# Fitting a nanobody to an HTH HARE-type domain

How can one binding surface suit both greasy side chains and a cluster of positive charges? That is the problem posed by this HTH HARE-type domain-containing protein from the Parcubacteria group. Its helices offer proline, methionine and leucine, its strands carry lysines and a tryptophan, and arginine appears in both.

Target sequence: MNKQAEGLVNQIKGLIDELAQMTDSSSKKVNSKGASTVEKTKGAIGGLNILLKEGFFDTPQDLSSVLKKLQEIGRYYPRPSVAMNLLNLTKKRILTRIKNKTTKGWQYVIHK

Starting nanobody: EVQLVESGGGLVQAGGSLRLSCVASGIDIKYDTLAWYRQPPGNERDWVATITIRGTTYADSVKGRFTVSRDNAKNTLYLQMNSLEPEDTATYYCWDEDYVIWGQGTLVTVSS

Computed backbone of the complex, before any changes:
């Protein structure tokens, strides 16, 4: 039952505009209201960085495969949080995403 | 502008039914992975149901009572909720996994 909280952002639209979509551009969340916040982005990205270093994204991987691999290394994150972090990595050109013609779902692979 | 807007929430007595709608604009949801999540008061956002081009899946707590469906001509995702219980009280959110976007939520309150 994690957060989502990350729901990063329930604030999402609002805060996401300042945070999630750019989550990374701003070096750290643009934290105007400290209270509760934050989140999540930090946790899921840690797991994704491990997968990046292990070469997991050398071949295309869909969101379900990413979640399964994270669970195999002991990292449990809400599905939307992982999806948001993957998209951020694609915006940073660390990953690229391609659409599977048959399933119509996105797959993520290292950006060349 | 890409946007998901939920509607249909409200107050209903236990045992009753409600149908939620999530209208998408700015995107075509025809082949997307779409889901409903809910956030009970004071709790984390929990997964409820998912629909893809291959079918639907449900959290155990709602199986048999809730049905997710989609009308591609209206670009709308639905959640039919039957046999409602007070534990179903939550804000319900629509999620498009492909565009990585949430709606703003619609509140459902189930009174006994």
């Amino acid at each position: 039952m994690n957060k989502q909280a990350e729901g990063l952002v329930n604030q999402i639209k609002g805060l996401i505009d300042e945070l999630a979509q750019m989550t990374d551009s701003s070096s750290k969340k643009v934290n105007s209201k400290g209270a509760s916040t934050v989140e999540k982005t930090k946790g899921a990205i840690g797991g994704l960085n491990i997968l990046l270093k292990e070469g997991f994204f050398d071949t295309p991987q869909d969101l379900s495969s990413v979640l399964k691999k994270l669970q195999e290394i002991g990292r449990y994150y809400p599905r939307p949080s992982v999806a948001m972090n993957l998209l951020n990595l694609t915006k940073k050109r660390i990953l690229t995403r391609i659409k599977n013609k048959t399933t119509k779902g996105w797959q993520y692979v290292i950006h060349k | 502008e890409v946007q998901l807007v939920e509607s249909g929430g409200g107050l209903v007595q236990a045992g009753g039914s409600l149908r939620l709608s999530c209208v998408a604009s700015g995107i075509d949801i025809k082949y997307d992975t779409l889901a409903w999540y809910r956030q009970p008061p004071g709790n984390e956002r929990d997964w409820v149901a998912t629909i893809t081009i291959r079918g639907t899946t449900y959290a155990d707590s709602v199986k048999g009572r809730f049905t997710v469906s989609r009308d591609n001509a209206k670009n709308t995702l639905y959640l039919q909720m039957n046999s409602l219980e007070p534990e179903d009280t939550a804000t319900y959110y629509c999620w498009d996994e492909d565009y990585v976007i949430w709606g703003q939520g619609t509140l459902v309150t189930v009174s006994s």

Numbering runs sequentially along each chain, without an antibody scheme. Every structure and binding verdict here comes from computation, not experiment. Each round mutates the best design so far, called the parent, and is judged against it.

## The CDR loops and the target's strands

Problem 1: Would glycine in place of the binder's Asp32, valine in place of Ile53 and lysine in place of Asp98 be a predicted gain or loss for binding?

Solution: A large loss, with no reliable pose. In the parent, Asp32 (CDR1) has no steady contact and Ile53 (CDR2) grazes the target, while Asp98 (CDR3) hydrogen-bonds through its backbone to target Arg97 and Trp106. Lysine may be repelled by these basic strands, but three simultaneous mutations leave the blame unassigned.

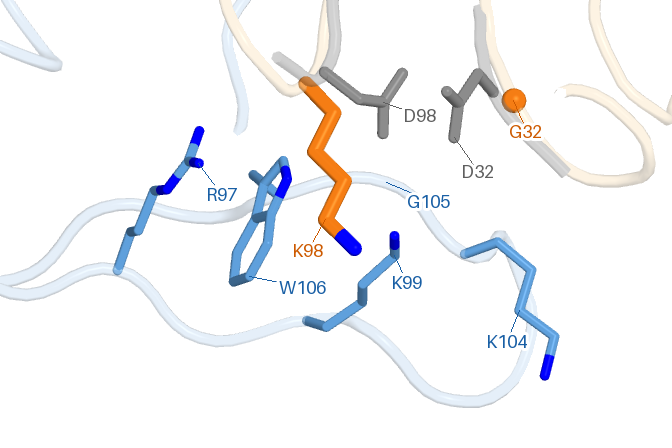
Lys98 and Gly32 on the parent's pose near target Arg97, Lys99 and Trp106, with old side chains gray, new ones orange and target residues blue. Here and below, any dashes link polar atoms that lie close in one sampled model; the text goes by what most predictions agree on, which may be fewer bonds.

Problem 2: Is modelled complex formation favoured or disfavoured by valine in place of the binder's Ile53 alone?

Solution: Neither; it is about the same, so the parent stays. The pose shifts and the shorter side chain loses isoleucine's faint touch on target Thr103 and Lys104, a contact that apparently contributes little here.

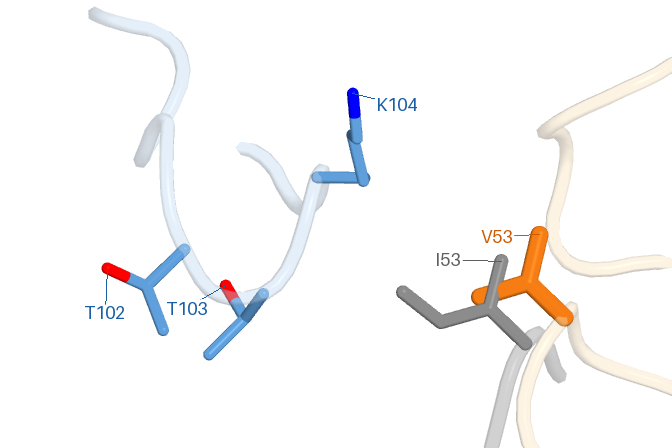
Valine in place of Ile53, beside target Thr102, Thr103 and Lys104.

Problem 3: Is asparagine in place of the binder's Asp98 predicted to be better, worse or a tie?

Solution: Better, and it becomes the parent. In a shifted pose, Asn98 keeps the backbone hydrogen bond to target Trp106, gives up the one to Arg97 and the packing on Trp106, and gains a bond to the backbone of Lys104. Asparagine is about aspartate's size, but its amide can donate a hydrogen bond, which probably explains the gain.

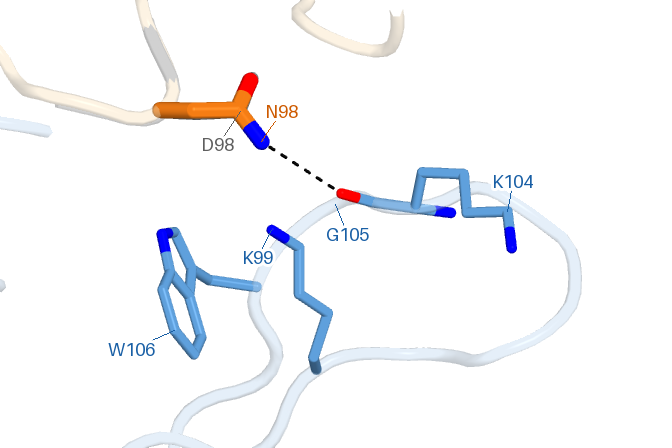
Asparagine in place of Asp98, with target Lys104, Gly105 and Trp106.

## CDR3 between the helices and the strands

Problem 4: Any predicted binding benefit from alanine in place of the binder's Glu97?

Solution: None. It is a severe liability, and the model cannot place the nanobody with confidence. Glu97 packs against target Leu63 and Arg79 and forms a salt bridge with that arginine. A lone methyl group has neither the charge nor the reach to do the same.

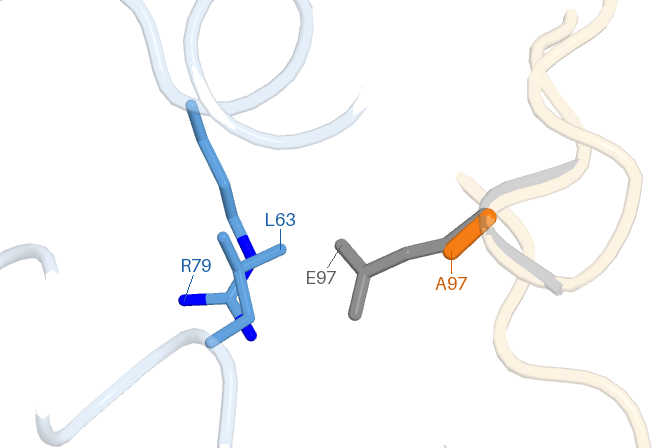
Ala97 overlaid on the parent's pose, near target Leu63 and Arg79.

Problem 5: Would proline in place of the binder's Ile53, leucine in place of Trp95 and leucine in place of Asn98 add up to a predicted gain or loss?

Solution: A heavy loss, without a dependable pose. Ile53 only brushes the target, but Trp95 rests on target Pro80 and Ala83. Leucine offers less surface there and cannot make asparagine's side-chain hydrogen bond, while proline constrains the backbone. Any of these could contribute.

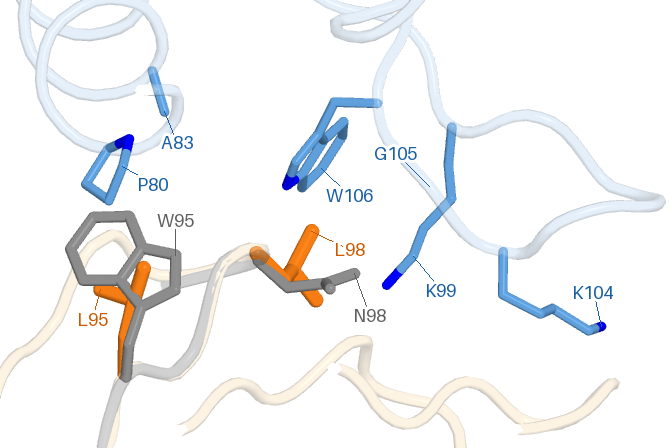
Leu95 and Leu98 on the parent's pose, with target Pro80, Ala83, Lys104 and Trp106.

Problem 6: Does arginine in place of the binder's Asn98 favour or disfavour the predicted complex?

Solution: It strongly disfavours it. The pose moves, the hydrogen bonds to target Lys104 and Trp106 disappear, and the new positive charge sits close to target Lys99. Arginine can donate hydrogen bonds, but it seems too long and too like its neighbour in charge.

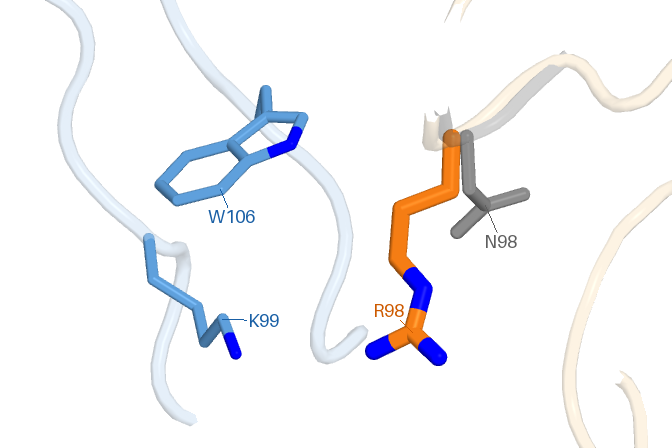
Arginine in place of Asn98 near target Lys99 and Trp106, with the parent overlaid on the new pose.

Problem 7: Better, worse or tie: what is the prediction for lysine in place of the binder's Trp95?

Solution: Far worse, and no trustworthy pose emerges. Tryptophan lays a broad ring system against target Pro80 and Ala83. Lysine substitutes a flexible, charged chain, probably a poor cover for this nonpolar patch next to target Arg79.

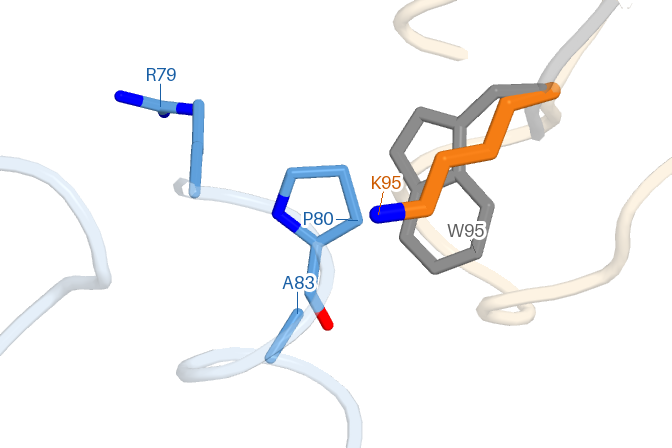
Lys95 on the parent's pose, with target Arg79, Pro80 and Ala83.

Problem 8: Is any binding benefit expected from glutamate in place of the binder's Asn98?

Solution: No, it is a major setback. The backbone bond to target Trp106 survives a shift in pose, but the bond to Lys104 is lost. Negative charge looks attractive near lysines, yet glutamate is longer than asparagine and cannot donate to a backbone carbonyl, which may matter more.

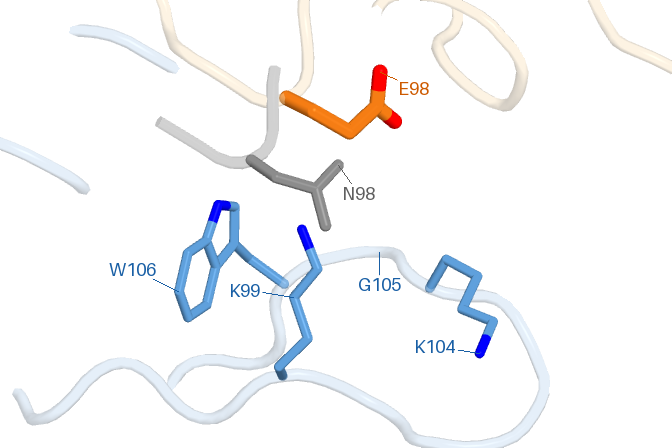
Glutamate in place of Asn98, with target Lys99, Lys104 and Trp106.

Problem 9: Would aspartate in place of the binder's Glu97 be a computed gain or loss for binding?

Solution: A large loss, leaving the pose uncertain. Aspartate keeps the charge but is one methylene shorter. The likely lesson is that bridging to target Arg79 while packing on Leu63 takes glutamate's full length.

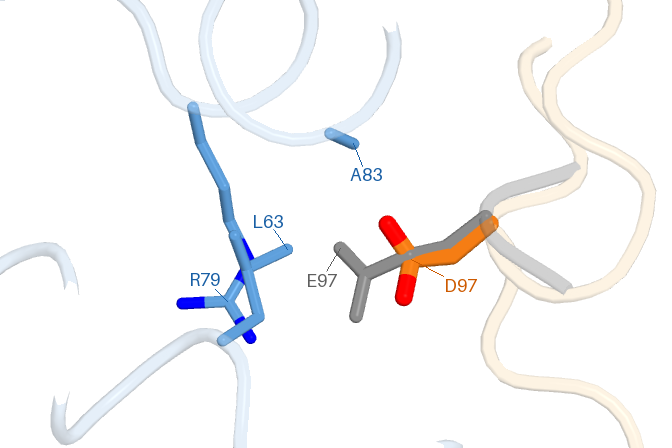
Asp97 on the parent's pose, with target Leu63, Arg79 and Ala83.

Problem 10: Is modelled complex formation favoured or disfavoured by phenylalanine in place of the binder's Val100?

Solution: Strongly disfavoured, with no convincing placement on the target. Val100 nestles against Ala83, Met84 and Leu87 on a target helix. Phenylalanine is also hydrophobic, but its ring may be too bulky for the space.

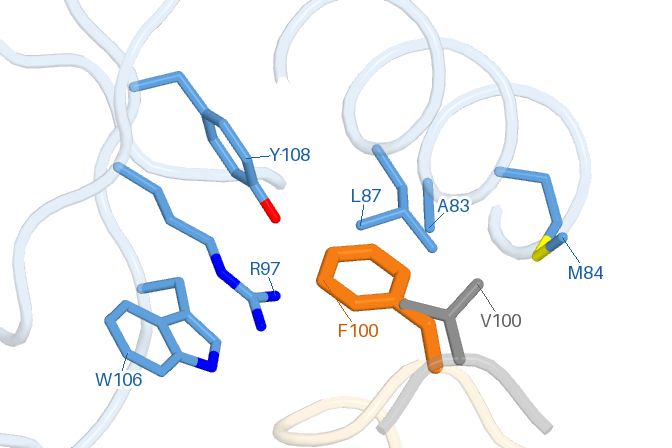
Phenylalanine in place of Val100, with target Ala83, Met84, Leu87 and Trp106.

Problem 11: With aspartate in place of the binder's Tyr31, methionine in place of Trp95 and tryptophan in place of Asn98, is the prediction better, worse or a tie?

Solution: Much worse, and the model settles on no reliable pose. The mutations disturb three contacts at once: Tyr31 against target Lys104, Trp95 against Pro80 and Ala83, and Asn98's hydrogen bonding. This round cannot separate their effects.

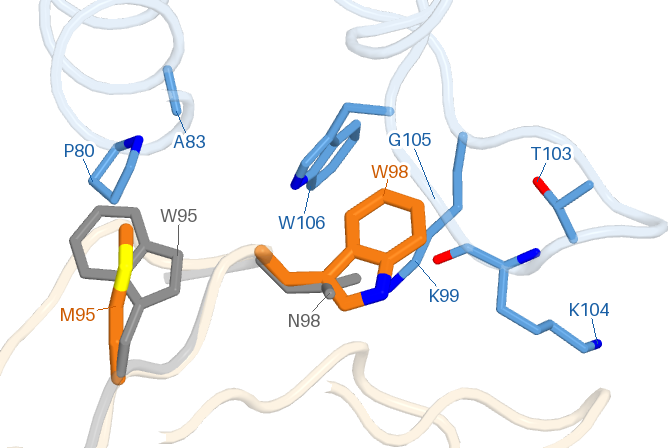
Met95 and Trp98 on the parent's pose, with target Pro80, Ala83, Lys104 and Trp106.

Problem 12: Any predicted benefit from alanine in place of the binder's Val100?

Solution: None; it does serious harm, and the pose becomes unreliable. Alanine probably leaves a gap against target Ala83, Met84 and Leu87. Since phenylalanine also fares badly, this spot appears to select for size as well as hydrophobicity.

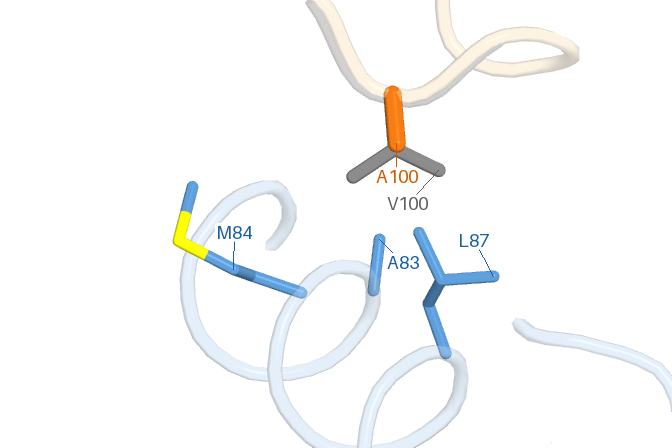
Ala100 on the parent's pose, facing target Ala83, Met84 and Leu87.

## Around the target's Lys104 and Pro80

Problem 13: Would aspartate in place of the binder's Tyr31, on its own, be a predicted gain or loss?

Solution: A gain, and this design is the new parent. The pose shifts, and Asp31 packs against target Lys104 just as tyrosine does. An acid may suit these positive surroundings, but no salt bridge appears, so the contacts do not fully explain the improvement.

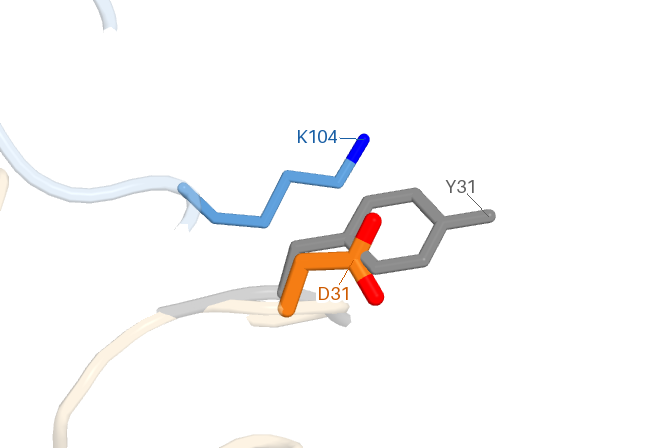
Aspartate in place of Tyr31 beside target Lys104, with the parent overlaid on the new pose.

Problem 14: Does methionine in place of the binder's Trp95 favour or disfavour the modelled complex?

Solution: It sharply disfavours it, leaving no credible pose. In this parent, Trp95 lies against target Pro80 and Met84. Methionine is nonpolar and, like lysine, still falls short, suggesting that the broad, rigid ring is what counts. This mutation could also account for round 11.

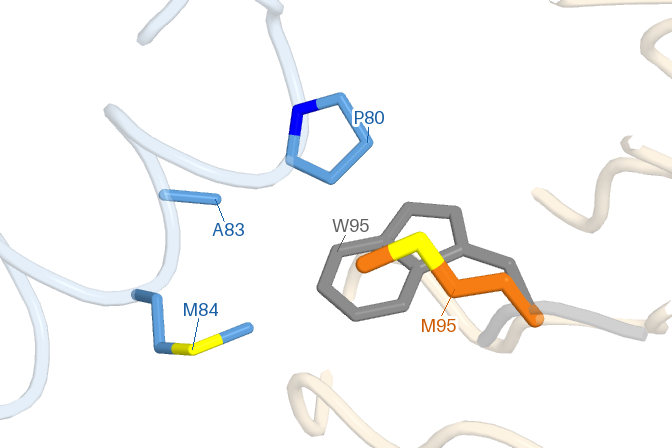
Met95 on the parent's pose, with target Pro80, Ala83 and Met84.

Problem 15: Is glycine in place of the binder's Ile53 expected to be better, worse or a tie?

Solution: Far worse. Ile53 now packs against target Thr103 and Lys104, whereas glycine makes no steady contact and the nanobody adopts a different pose. Valine is tolerated in round 2, so the trouble may be losing the side chain altogether or loosening CDR2.

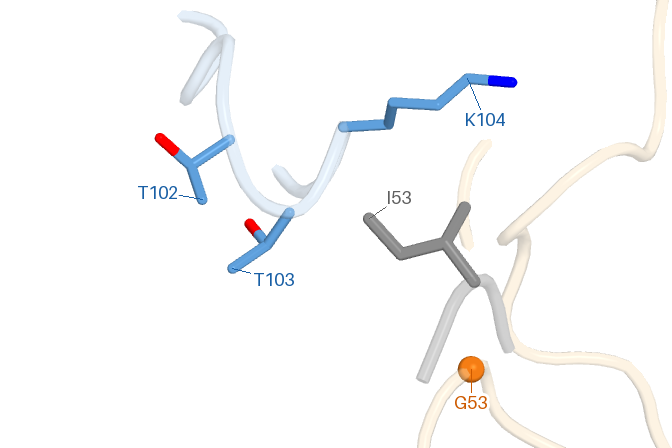
Glycine in place of Ile53, near target Thr102, Thr103 and Lys104.

Problem 16: Any predicted benefit from valine in place of the binder's Ile53, leucine in place of Arg54 and aspartate in place of Tyr99?

Solution: Yes, a predicted benefit, and all three carry forward. In a shifted pose, Val53 keeps the packing on target Thr103 and Lys104. Leu54 brushes Thr102 and Thr103, where arginine has no steady contact, and Asp99 gives up tyrosine's slight touch on Leu87. A more negative binder may suit this basic site, but no single mutation can be credited.

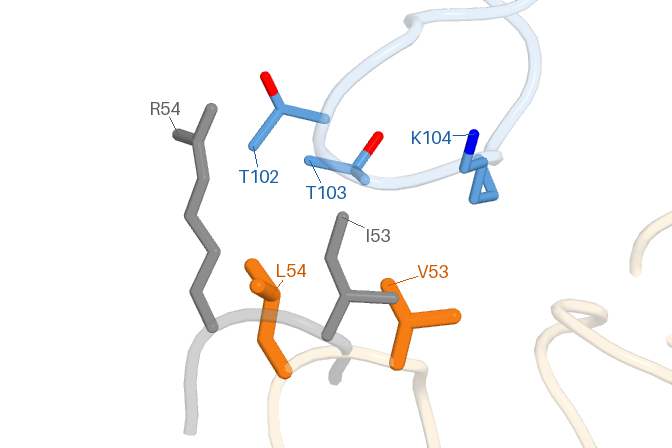
Val53 and Leu54 of the binder, beside target Thr102, Thr103 and Lys104.

Problem 17: Would tyrosine in place of the binder's Asp31, proline in place of Thr33 and phenylalanine in place of Asn98 be a predicted gain or loss?

Solution: A large loss. As the pose shifts, position 31 lets go of target Lys104, and position 33 still has no steady contact. Phe98 packs on target Lys104 and Gly105 and keeps the backbone bond to Trp106, but loses the bond to Lys104. Elsewhere, Trp95 gains target Ala83 and Val53 loses Thr103. The new packing apparently cannot compensate, though no one mutation is isolated.

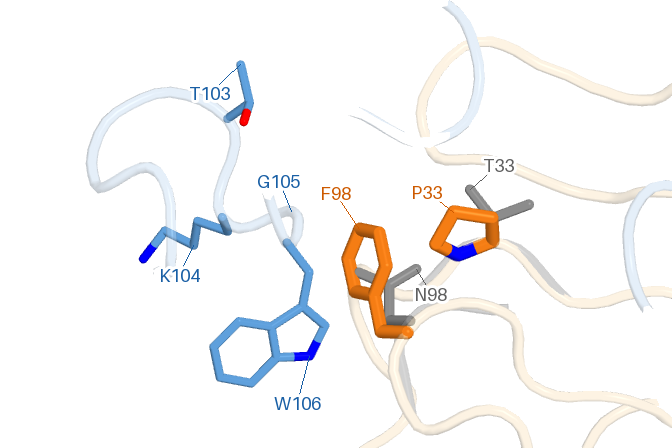
Phe98 and Pro33 with target Thr103, Lys104, Gly105 and Trp106, the parent overlaid on the new pose.

## The whole interface

The best design comes from round 16 and differs from the start by Asp31, Val53, Leu54, Asn98 and Asp99. Its predicted binding is far better than the starting nanobody's, and its interface is modelled with confidence.

Final nanobody: EVQLVESGGGLVQAGGSLRLSCVASGIDIKDDTLAWYRQPPGNERDWVATITVLGTTYADSVKGRFTVSRDNAKNTLYLQMNSLEPEDTATYYCWDENDVIWGQGTLVTVSS

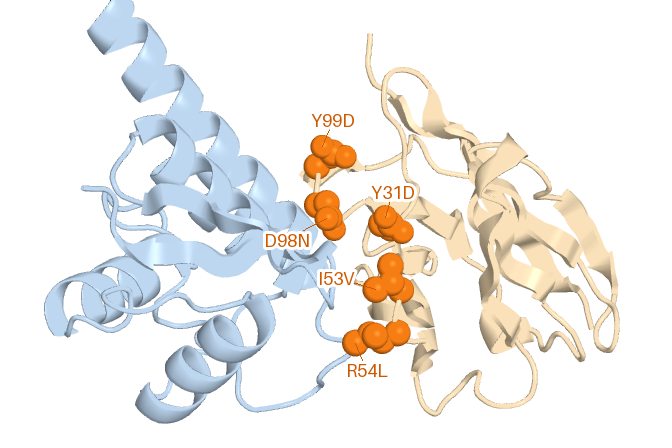
The final complex, with the target pale blue, the binder pale orange and the mutated side chains as orange spheres.

What does this target want? On its helices, the predictions favour three closely fitted CDR3 residues: a broad aromatic Trp95 on target Pro80, a full-length acidic Glu97 reaching Arg79 and Leu63, and a compact hydrophobic Val100 against Met84 and Leu87. The binder's framework adds Tyr37 and Trp102 on target Pro80 and Glu44 on Met22, though no round tests them.

Along the target's strands and loop, the predictions favour a short, neutral hydrogen-bond donor at binder position 98, where asparagine bonds to the backbone of Lys104. They also favour aspartate over tyrosine at 31, and a branched nonpolar side chain at 53 against target Thr103 and Lys104.

They argue against flexible chains in place of Trp95, shortening Glu97, long charged residues at 98, a much larger or smaller residue at 100, and glycine at 53.